# Fitting a nanobody to CutA

A tryptophan sits in a loop of the divalent cation tolerance protein CutA from Actinomycetes, flanked by a proline and an aspartate. That loop, with the strands and helices around it, was the site for a 122-residue nanobody design.

The CutA sequence: MTEYVQVSTATPARDQAVELAKGAVRNRLAAGSQIIGPVVSVFWHLGEFGEGEEWRLLLTTTTERYPELEKYLLESHPWDNPEVIAVPLTAGAPRCLEWIQASVAPQSPA

The starting nanobody: AVQLQASGGGFVQPGGSLRLSCAASGFPVMFQIMNWFRQAPGKEREFVSEIDGLTGTTYYADSVKGRFTISRDNSKNTVYLQMNSLRAEDTATYYCAKKIQERGSTAIPYYWGQGTQVTVSS

The two are predicted to dock like this:
Amino acid sequence: MTEYVQVSTATPARDQAVELAKGAVRNRLAAGSQIIGPVVSVFWHLGEFGEGEEWRLLLTTTTERYPELEKYLLESHPWDNPEVIAVPLTAGAPRCLEWIQASVAPQSPA
Amino acid sequence: AVQLQASGGGFVQPGGSLRLSCAASGFPVMFQIMNWFRQAPGKEREFVSEIDGLTGTTYYADSVKGRFTISRDNSKNTVYLQMNSLRAEDTATYYCAKKIQERGSTAIPYYWGQGTQVTVSS
């Protein structure tokens, strides 16, 4: 049975999130993506309390494709230690789930 | 693993030109901020130029403005420094660097490549 995840990360600029999302979808690592922003980010960094502006990138994929998506995001992200997290999709409309799986199926080499 | 390989240095007369290359691996240059620095003997390493891999926005030290041009080629994952109208004071080891960026950080460390020597002398 195919399992599905929603993956998220954040970038400090909108165009970075857009280009990461395009790469993920073009390479069939994610079925689709949405970018939410700007958002306020609150965090600790090096012992200092911080606040910033970020763009949240949401990506939908299968558990099977997640390791490759994670690798793509970690290698491509503007930050060296970006937030890359996944949550399981416990349910979805059957045609939506079929669309996710079809969208991330590897393309055959020519 | 992040690797930066600089090349293209050499010996050149004043007024001459050189083109430095920095081949990057372990990350796509497109998503990173890339720099050139230089260090003359007995001096501190100094900023030369910067390029935003995504936007193509560039910055230059005042001492090289109008003479040096930074560029990148995403298909080769390579950054370049075109150095024209070279002067004796441009003599240095030139280093390619990748800016290390983290959420909220104001102190920005770099990954450094090995240097390539540029010598400008009559």
């Amino acid at each position: 049975m195919t399992e599905y995840v929603q993956v998220s990360t954040a970038t400090p600029a909108r165009d970075q999130a857009v280009e990461l999302a395009k790469g993920a979808v073009r390479n069939r690592l994610a079925a689709g993506s949405q970018i939410i922003g700007p958002v306020v980010s609150v965090f600790w960094h090096l012992g200092e309390f911080g606040e910033g502006e970020e763009w949240r990138l949401l990506l939908t994929t299968t558990t099977e494709r997640y390791p490759e998506l994670e690798k793509y995001l970690l290698e491509s992200h503007p930050w060296d230690n970006p937030e890359v997290i996944a949550v399981p999709l416990t349910a979805g409309a059957p045609r939506c789930l079929e669309w996710i799986q079809a969208s991330v199926a590897p393309q055959s080499p020519a | 693993a992040v690797q930066l390989q600089a090349s293209g240095g050499g010996f050149v007369q004043p007024g001459g030109s050189l083109r430095l290359s920095c081949a990057a691996s372990g990350f796509p240059v497109m998503f990173q901020i890339m720099n050139w620095f230089r260090q003359a003997p007995g001096k501190e390493r100094e900023f030369v130029s910067e390029i935003d891999g995504l936007t193509g926005t560039t910055y230059y030290a005042d001492s090289v403005k109008g003479r040096f041009t930074i560029s990148r080629d995403n298909s080769k994952n390579t950054v370049y420094l075109q150095m024209n109208s070279l002067r004796a004071e441009d003599t240095a080891t030139y280093y390619c660097a990748k800016k290390i960026q983290e959420r909220g950080s104001t102190a920005i460390p770099y990954y450094w490549g090995q240097g390539t020597q540029v010598t400008v002398s009559s």

Every structure and binding change described here was computed, with nothing measured in the lab. Residues are numbered sequentially along each chain, without an antibody numbering scheme.

In the starting model, the nanobody's first two binding loops, CDR1 and CDR2, lay against CutA's helices. CDR3 ran past the target's tryptophan, W79, and reached the strands. Each mutant was made from the current lead, the best design so far, and compared with it.

## CDR3 along the tryptophan loop

R103→M with S105→Y was worth a look, because it sharply impaired predicted binding. The binder's R103 had rested against CutA's F43 and W79, formed salt bridges with E54 and E83, and hydrogen-bonded through its backbone to H45, which the binder's S105 also touched. The mutant could not be placed reliably. Methionine has no charge to offer those glutamates, a plausible cost, though this pair did not separate the two mutations.

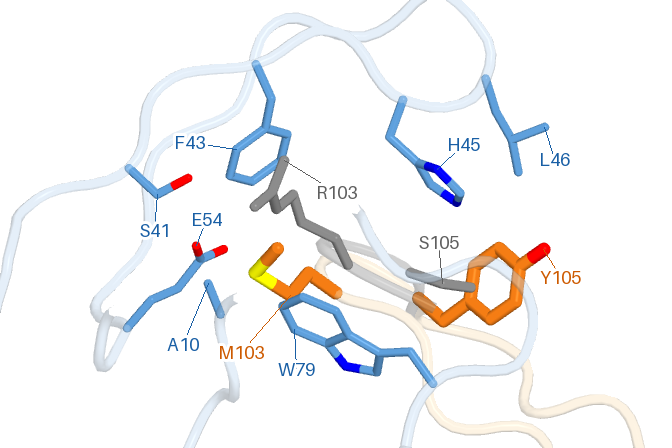
R103→M and S105→Y laid onto the earlier pose near CutA's F43, H45, E54 and W79, with old side chains gray, new ones orange and target residues blue. Only one of the repeated predictions is pictured each time, with dashes for its possible hydrogen bonds; the text counts only contacts that most of the models share.

The summary for I100→M, Q101→D and Y111→W was a predicted setback. The binder's I100 had leaned on CutA's D80, and Q101 had shared a backbone hydrogen bond with it, while Y111 had no steady contact. A new aspartate beside D80 might have been repelled, but no dependable pose emerged to support that idea.

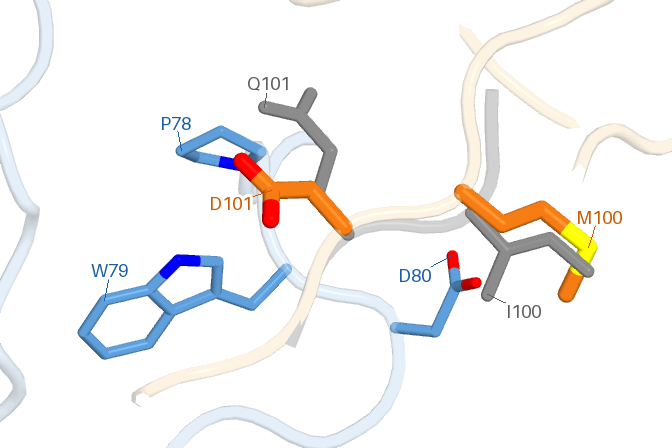
Q101→D and I100→M beside the target's P78, W79 and D80.

For I100→P, G104→D and Y111→F, computed affinity fell below that of the current lead. The binder's G104 had only grazed CutA's F43 and H45. Adding a proline next to the target's D80 while removing a flexible glycine could have changed the shape of CDR3, although the mutant's placement was too uncertain to tell.

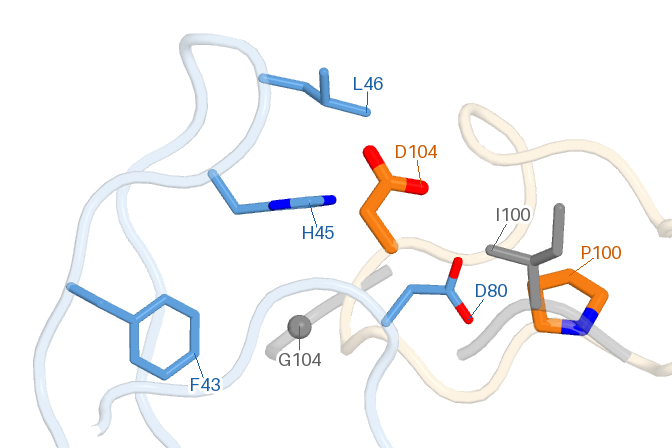
G104→D and I100→P laid onto the earlier pose, with CutA's F43, H45 and D80.

The Q101→M mutant showed essentially unchanged binding in the prediction. Methionine kept the backbone hydrogen bond to CutA's D80 and added contact with W79. The useful interaction here seemed to belong to the main chain, which either residue could supply. The mutation was not kept.

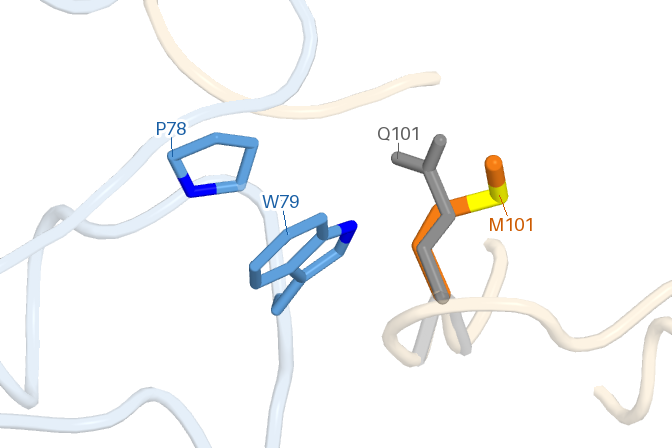
Q101→M next to the target's P78 and W79.

## CDR1, CDR2 and the helices

With Q32→K and S105→F, the binder was expected to bind less tightly. Its Q32 had hydrogen-bonded to the backbone of CutA's H77, and its S105 had lain against the target's H45. Lysine may have been a poor substitute for the glutamine amide, but without a trustworthy pose neither mutation could be singled out.

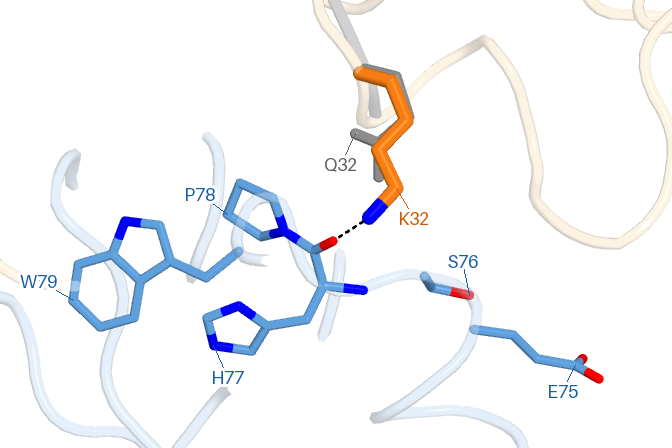
Q32→K beside the CutA stretch from E75 to W79.

What G26→S, F31→M and R103→H did to predicted binding was reduce it greatly. The binder's F31 had nestled against E19, L20 and S76, spanning two CutA helices, while its G26 had hardly reached the target. No convincing complex was found. Losing that aromatic ring could have hurt, as could replacing arginine with a shorter, mostly neutral histidine.

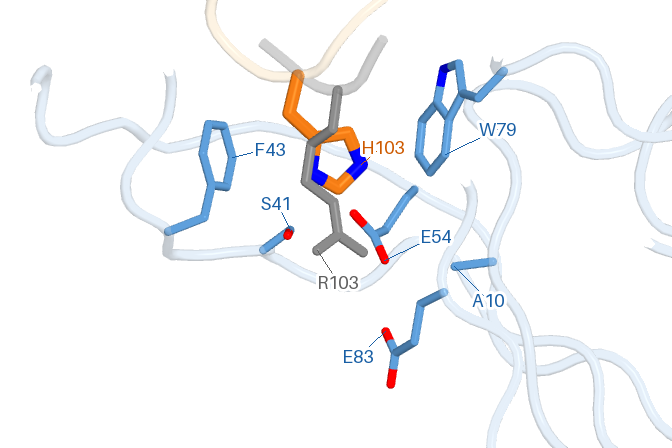
R103→H among the target's F43, E54, W79 and E83.

P28→N deserved a look, because it improved predicted binding. Proline had simply rested on CutA's S76. Asparagine kept that contact, hydrogen-bonded to S76 and formed a backbone-to-backbone hydrogen bond with the target's E75. Proline lacks a backbone NH, so replacing it probably supplied a donor for the end of this helix. This mutant became the current lead.

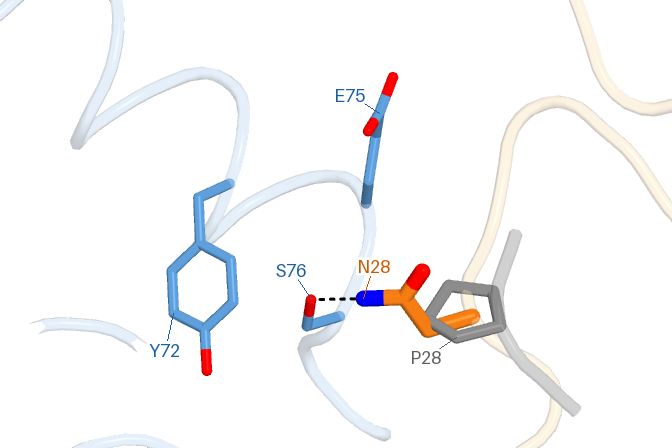
P28→N with CutA's Y72, E75 and S76.

G26→N amounted to a neutral change in modelled binding. Asparagine brushed CutA's E75 as lightly as glycine had, apparently finding little to do at the rim of the interface. The current lead kept its glycine.

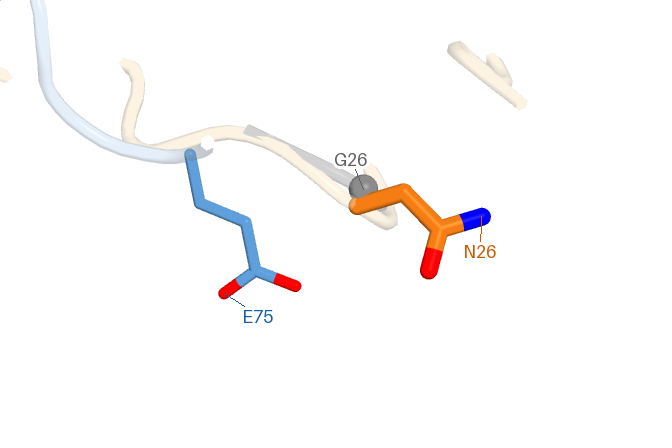
G26→N near the target's E75.

With L54→H on the binder, computed affinity dropped far below that of the current lead. This CDR2 leucine had fitted against CutA's D15, Q16 and E19, and the histidine mutant had no reliable pose. Even polar side chains have carbon stems, and leucine probably covered these better than a flat, polar ring could.

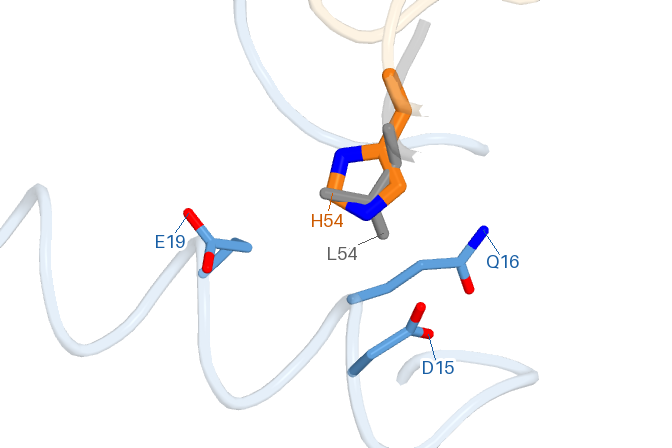
L54→H facing CutA's D15, Q16 and E19.

## Around CutA's H45, D80 and N81

The S105→Y mutant showed about the same predicted binding as the current lead and was set aside. Tyrosine lay against CutA's H45, which serine only skimmed in this lead, but the extra contact brought no clear benefit. That tolerance suggested that R103→M had caused the damage in the first mutant.

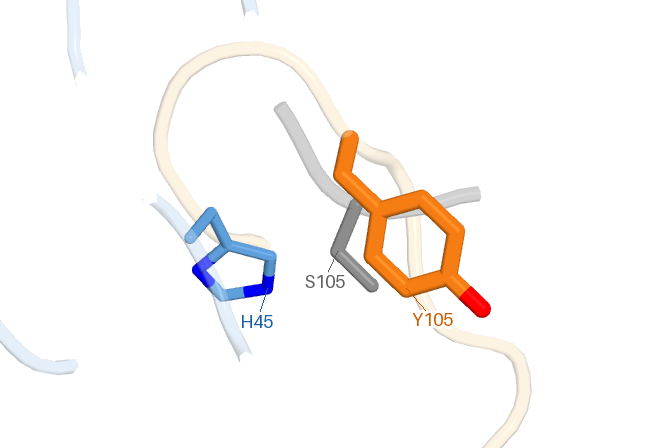
S105→Y beside the target's H45.

With I100→Y and E102→D, the binder was expected to bind more tightly. Tyrosine rested on CutA's D80, as isoleucine had. Aspartate gave up glutamate's hydrogen bond to the target's H45 but stayed against that ring and also touched N81. Elsewhere, the binder's Q32 gained a hydrogen bond to the backbone of CutA's P78. The shorter acid may have let the loop settle better, though the credit belonged to the pair. Both mutations were carried forward.

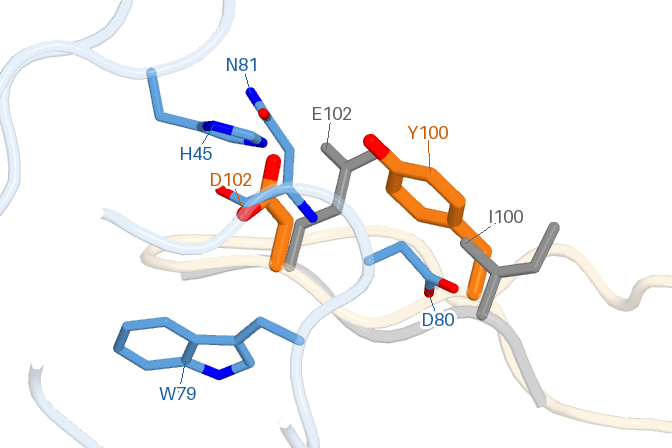
E102→D and I100→Y with CutA's H45, W79, D80 and N81.

The verdict on Y111→A was a predicted setback. The binder's Y111 had by now come to lie against CutA's D80, and alanine made no steady contact. The binder's Q32 also lost its bond to the target's P78, and D102 lost touch with the target's N81, although S105 settled onto CutA's H45. A ring at 111 may have helped seat CDR3.

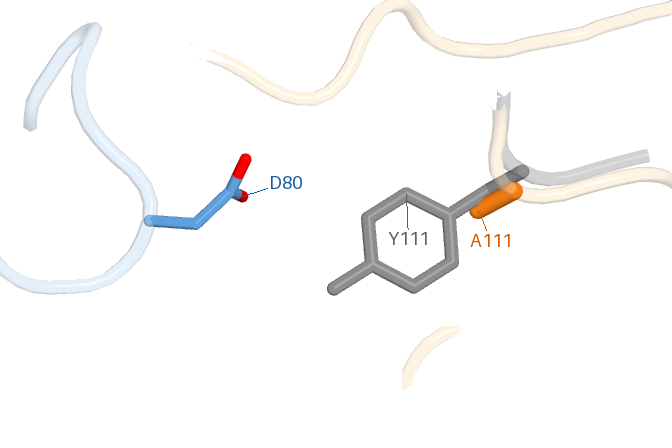
Y111→A near the target's D80.

## CDR1 and CDR3 on either side of the loop

For F31→R, Y100→L and Y111→W, modelled affinity decreased steeply. In the current lead, F31 had touched CutA's E19, L20, S76 and P78, and both tyrosines had contacted its D80. The mutant had no dependable placement. Putting a charge against the target's leucine and proline was a plausible penalty, but the changes around D80 could also have contributed.

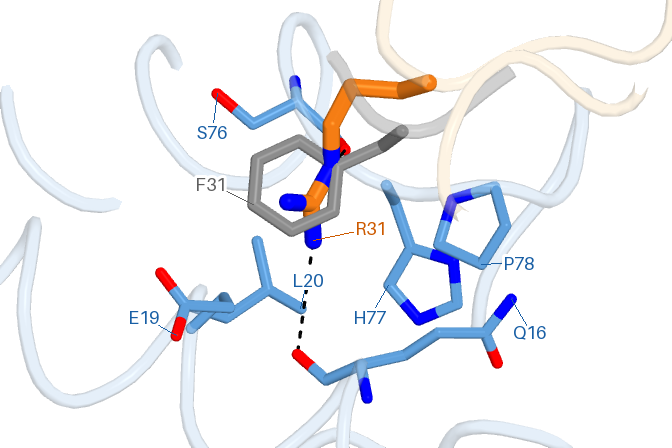
F31→R among CutA's E19, L20, S76 and P78.

The mutant combining N28→T, M30→Y and Q101→K showed greatly reduced binding in the prediction. Threonine kept the backbone bond to CutA's E75 but lost contact with S76. Tyrosine added a hydrogen bond to the target's E19, where methionine had only rested, and lysine preserved the backbone bonds to D80. The binder's Q32 lost its bond to CutA's P78. These modest changes did not readily explain so large a drop.

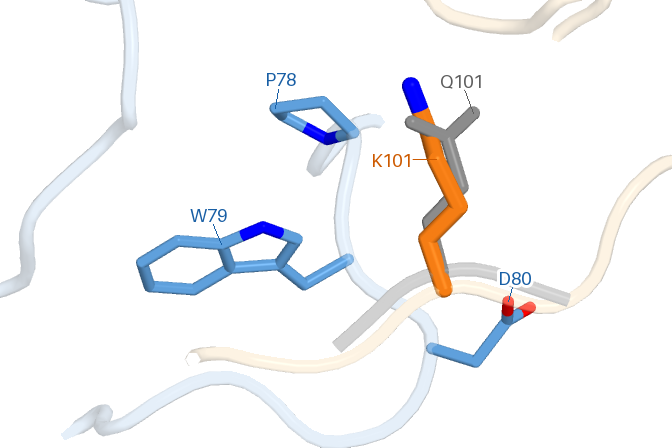
Q101→K beside the target's P78, W79 and D80.

With F27→N and D102→E, the binder was expected to bind much less tightly. Glutamate stayed on CutA's H45 but lost N81, and the bond from the binder's Q32 to the target's P78 disappeared again. Position 27 lost only a faint contact with CutA's E75. Its phenylalanine may have supported CDR1 from within, so the loss could not be assigned to the longer acid alone.

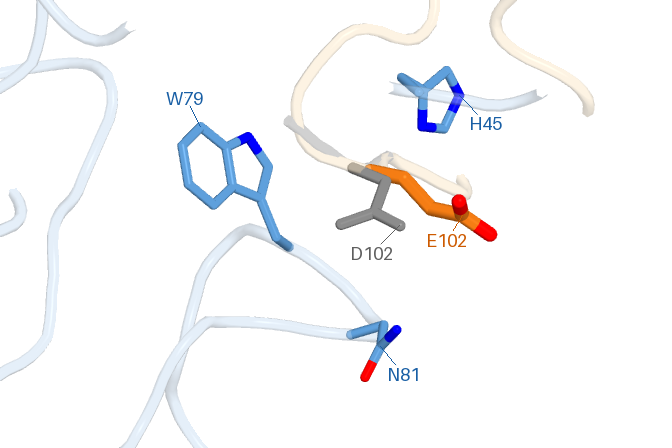
D102→E with CutA's H45, W79 and N81.

The effect of G26→N with N28→Y was to weaken predicted binding severely. Tyrosine lay against CutA's E75 and S76 but lacked the backbone hydrogen bond to E75. The binder's Q32 and D102 also lost their respective links to the target's P78 and N81. Since N26 still only brushed the target and had been neutral alone, the bulky tyrosine was the likelier cause.

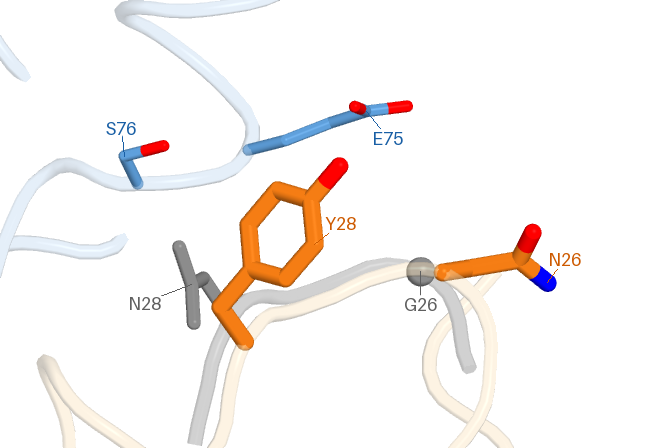
N28→Y and G26→N beside the target's E75 and S76.

The combination of N28→Y, F31→E and R103→V merited a look, because it badly impaired modelled binding. No reliable pose was obtained, but each mutation had a possible cost. Tyrosine replaced the asparagine bonded to CutA's E75, glutamate put an acid where a ring had met the target's E19 and L20, and valine could form no salt bridge with its E54 or E83.

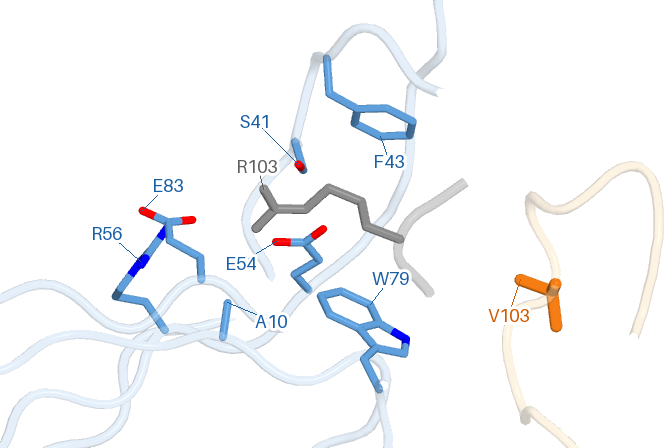
R103→V laid onto the earlier pose among CutA's F43, E54, R56, W79 and E83.

## CutA's acidic residues under CDR3

The summary for G26→N, P109→E and Y111→H was a predicted improvement. Histidine hydrogen-bonded to CutA's D80, where tyrosine had only made packing contact. The binder's Y100 and D102 gained hydrogen bonds to the target's N81, and its Q101 came to rest on CutA's W79. The binder's N26 remained peripheral, and position 109 had no steady contact before or after.

Histidine offered the most direct explanation, but it was never tested alone. The bond from the binder's Q32 to CutA's P78 vanished here too, suggesting it was dispensable. All three mutations entered the current lead.

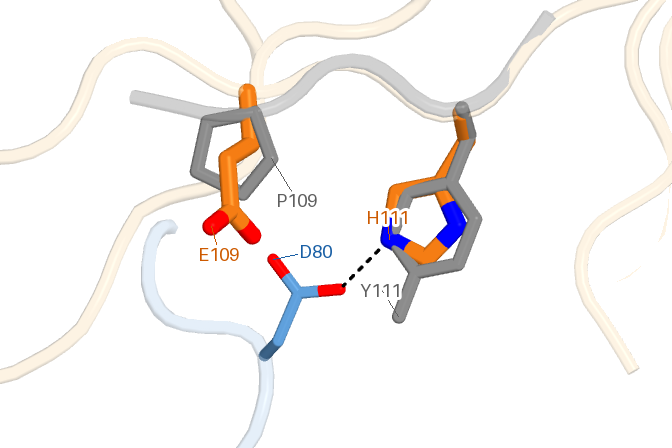
Y111→H and P109→E with the target's D80.

For Q101→D, R103→K and S105→G, computed affinity decreased relative to the current lead. Aspartate preserved the contacts with CutA's W79 and D80, and glycine grazed H45 as serine had. Lysine kept the contacts with the target's F43, H45, W79 and E54, gained a hydrogen bond to S41 and avoided the like charge of R56, but it lost the salt bridge to E83. The binder's N28 also regained a hydrogen bond to CutA's S76. The missing salt bridge, or the new acid near D80, may have outweighed those gains.

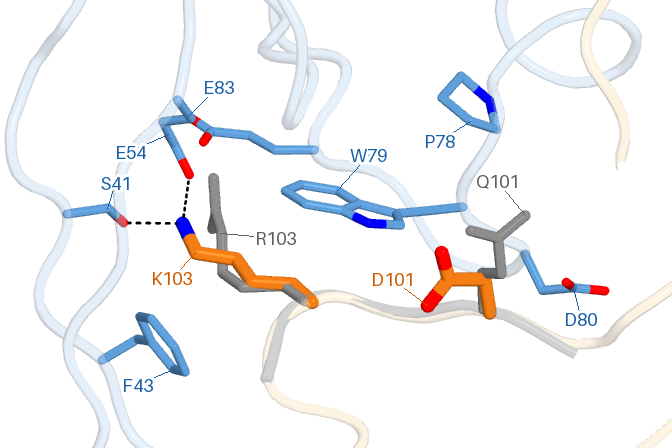
R103→K and Q101→D among CutA's S41, F43, E54, W79, D80 and E83.

## The whole interface

The best design carried G26→N, P28→N, I100→Y, E102→D, P109→E and Y111→H. Its predicted binding was far better than that of the starting nanobody, though the modelled interface was only moderately confident.

Its sequence: AVQLQASGGGFVQPGGSLRLSCAASNFNVMFQIMNWFRQAPGKEREFVSEIDGLTGTTYYADSVKGRFTISRDNSKNTVYLQMNSLRAEDTATYYCAKKYQDRGSTAIEYHWGQGTQVTVSS

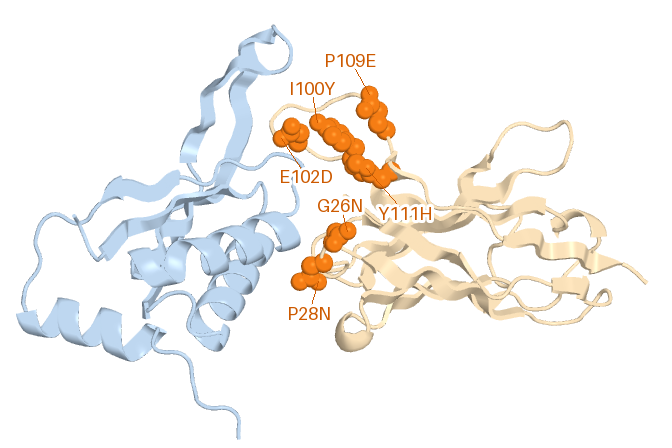
The final complex, with CutA pale blue, the nanobody pale orange and side chains that differ from the start as orange spheres.

On CutA's helices, the predictions favored hydrophobic side chains: leucine at binder position 54 against the target's D15, Q16 and E19, and phenylalanine at 31 against E19, L20 and S76, though the latter was only changed in combinations. At binder position 28 they favored asparagine, whose backbone could bond to CutA's E75. Glutamine stayed at 32, bonded to the target's H77 backbone.

In CDR3, they favored arginine at 103, which lay against CutA's F43 and W79 while reaching both E54 and E83. Every mutant that replaced it fared worse, always alongside other mutations. Around the target's D80 and N81, the preferred binder combined the K98 salt bridge, backbone bonds from position 101, and hydrogen-bonding side chains at Y100, D102 and H111.

Binder positions 26, 101 and 105 each tolerated the single substitution tried. The predictions argued against histidine at 54, alanine at 111, proline or probably tyrosine at 28, and combinations that gave up F31 or R103.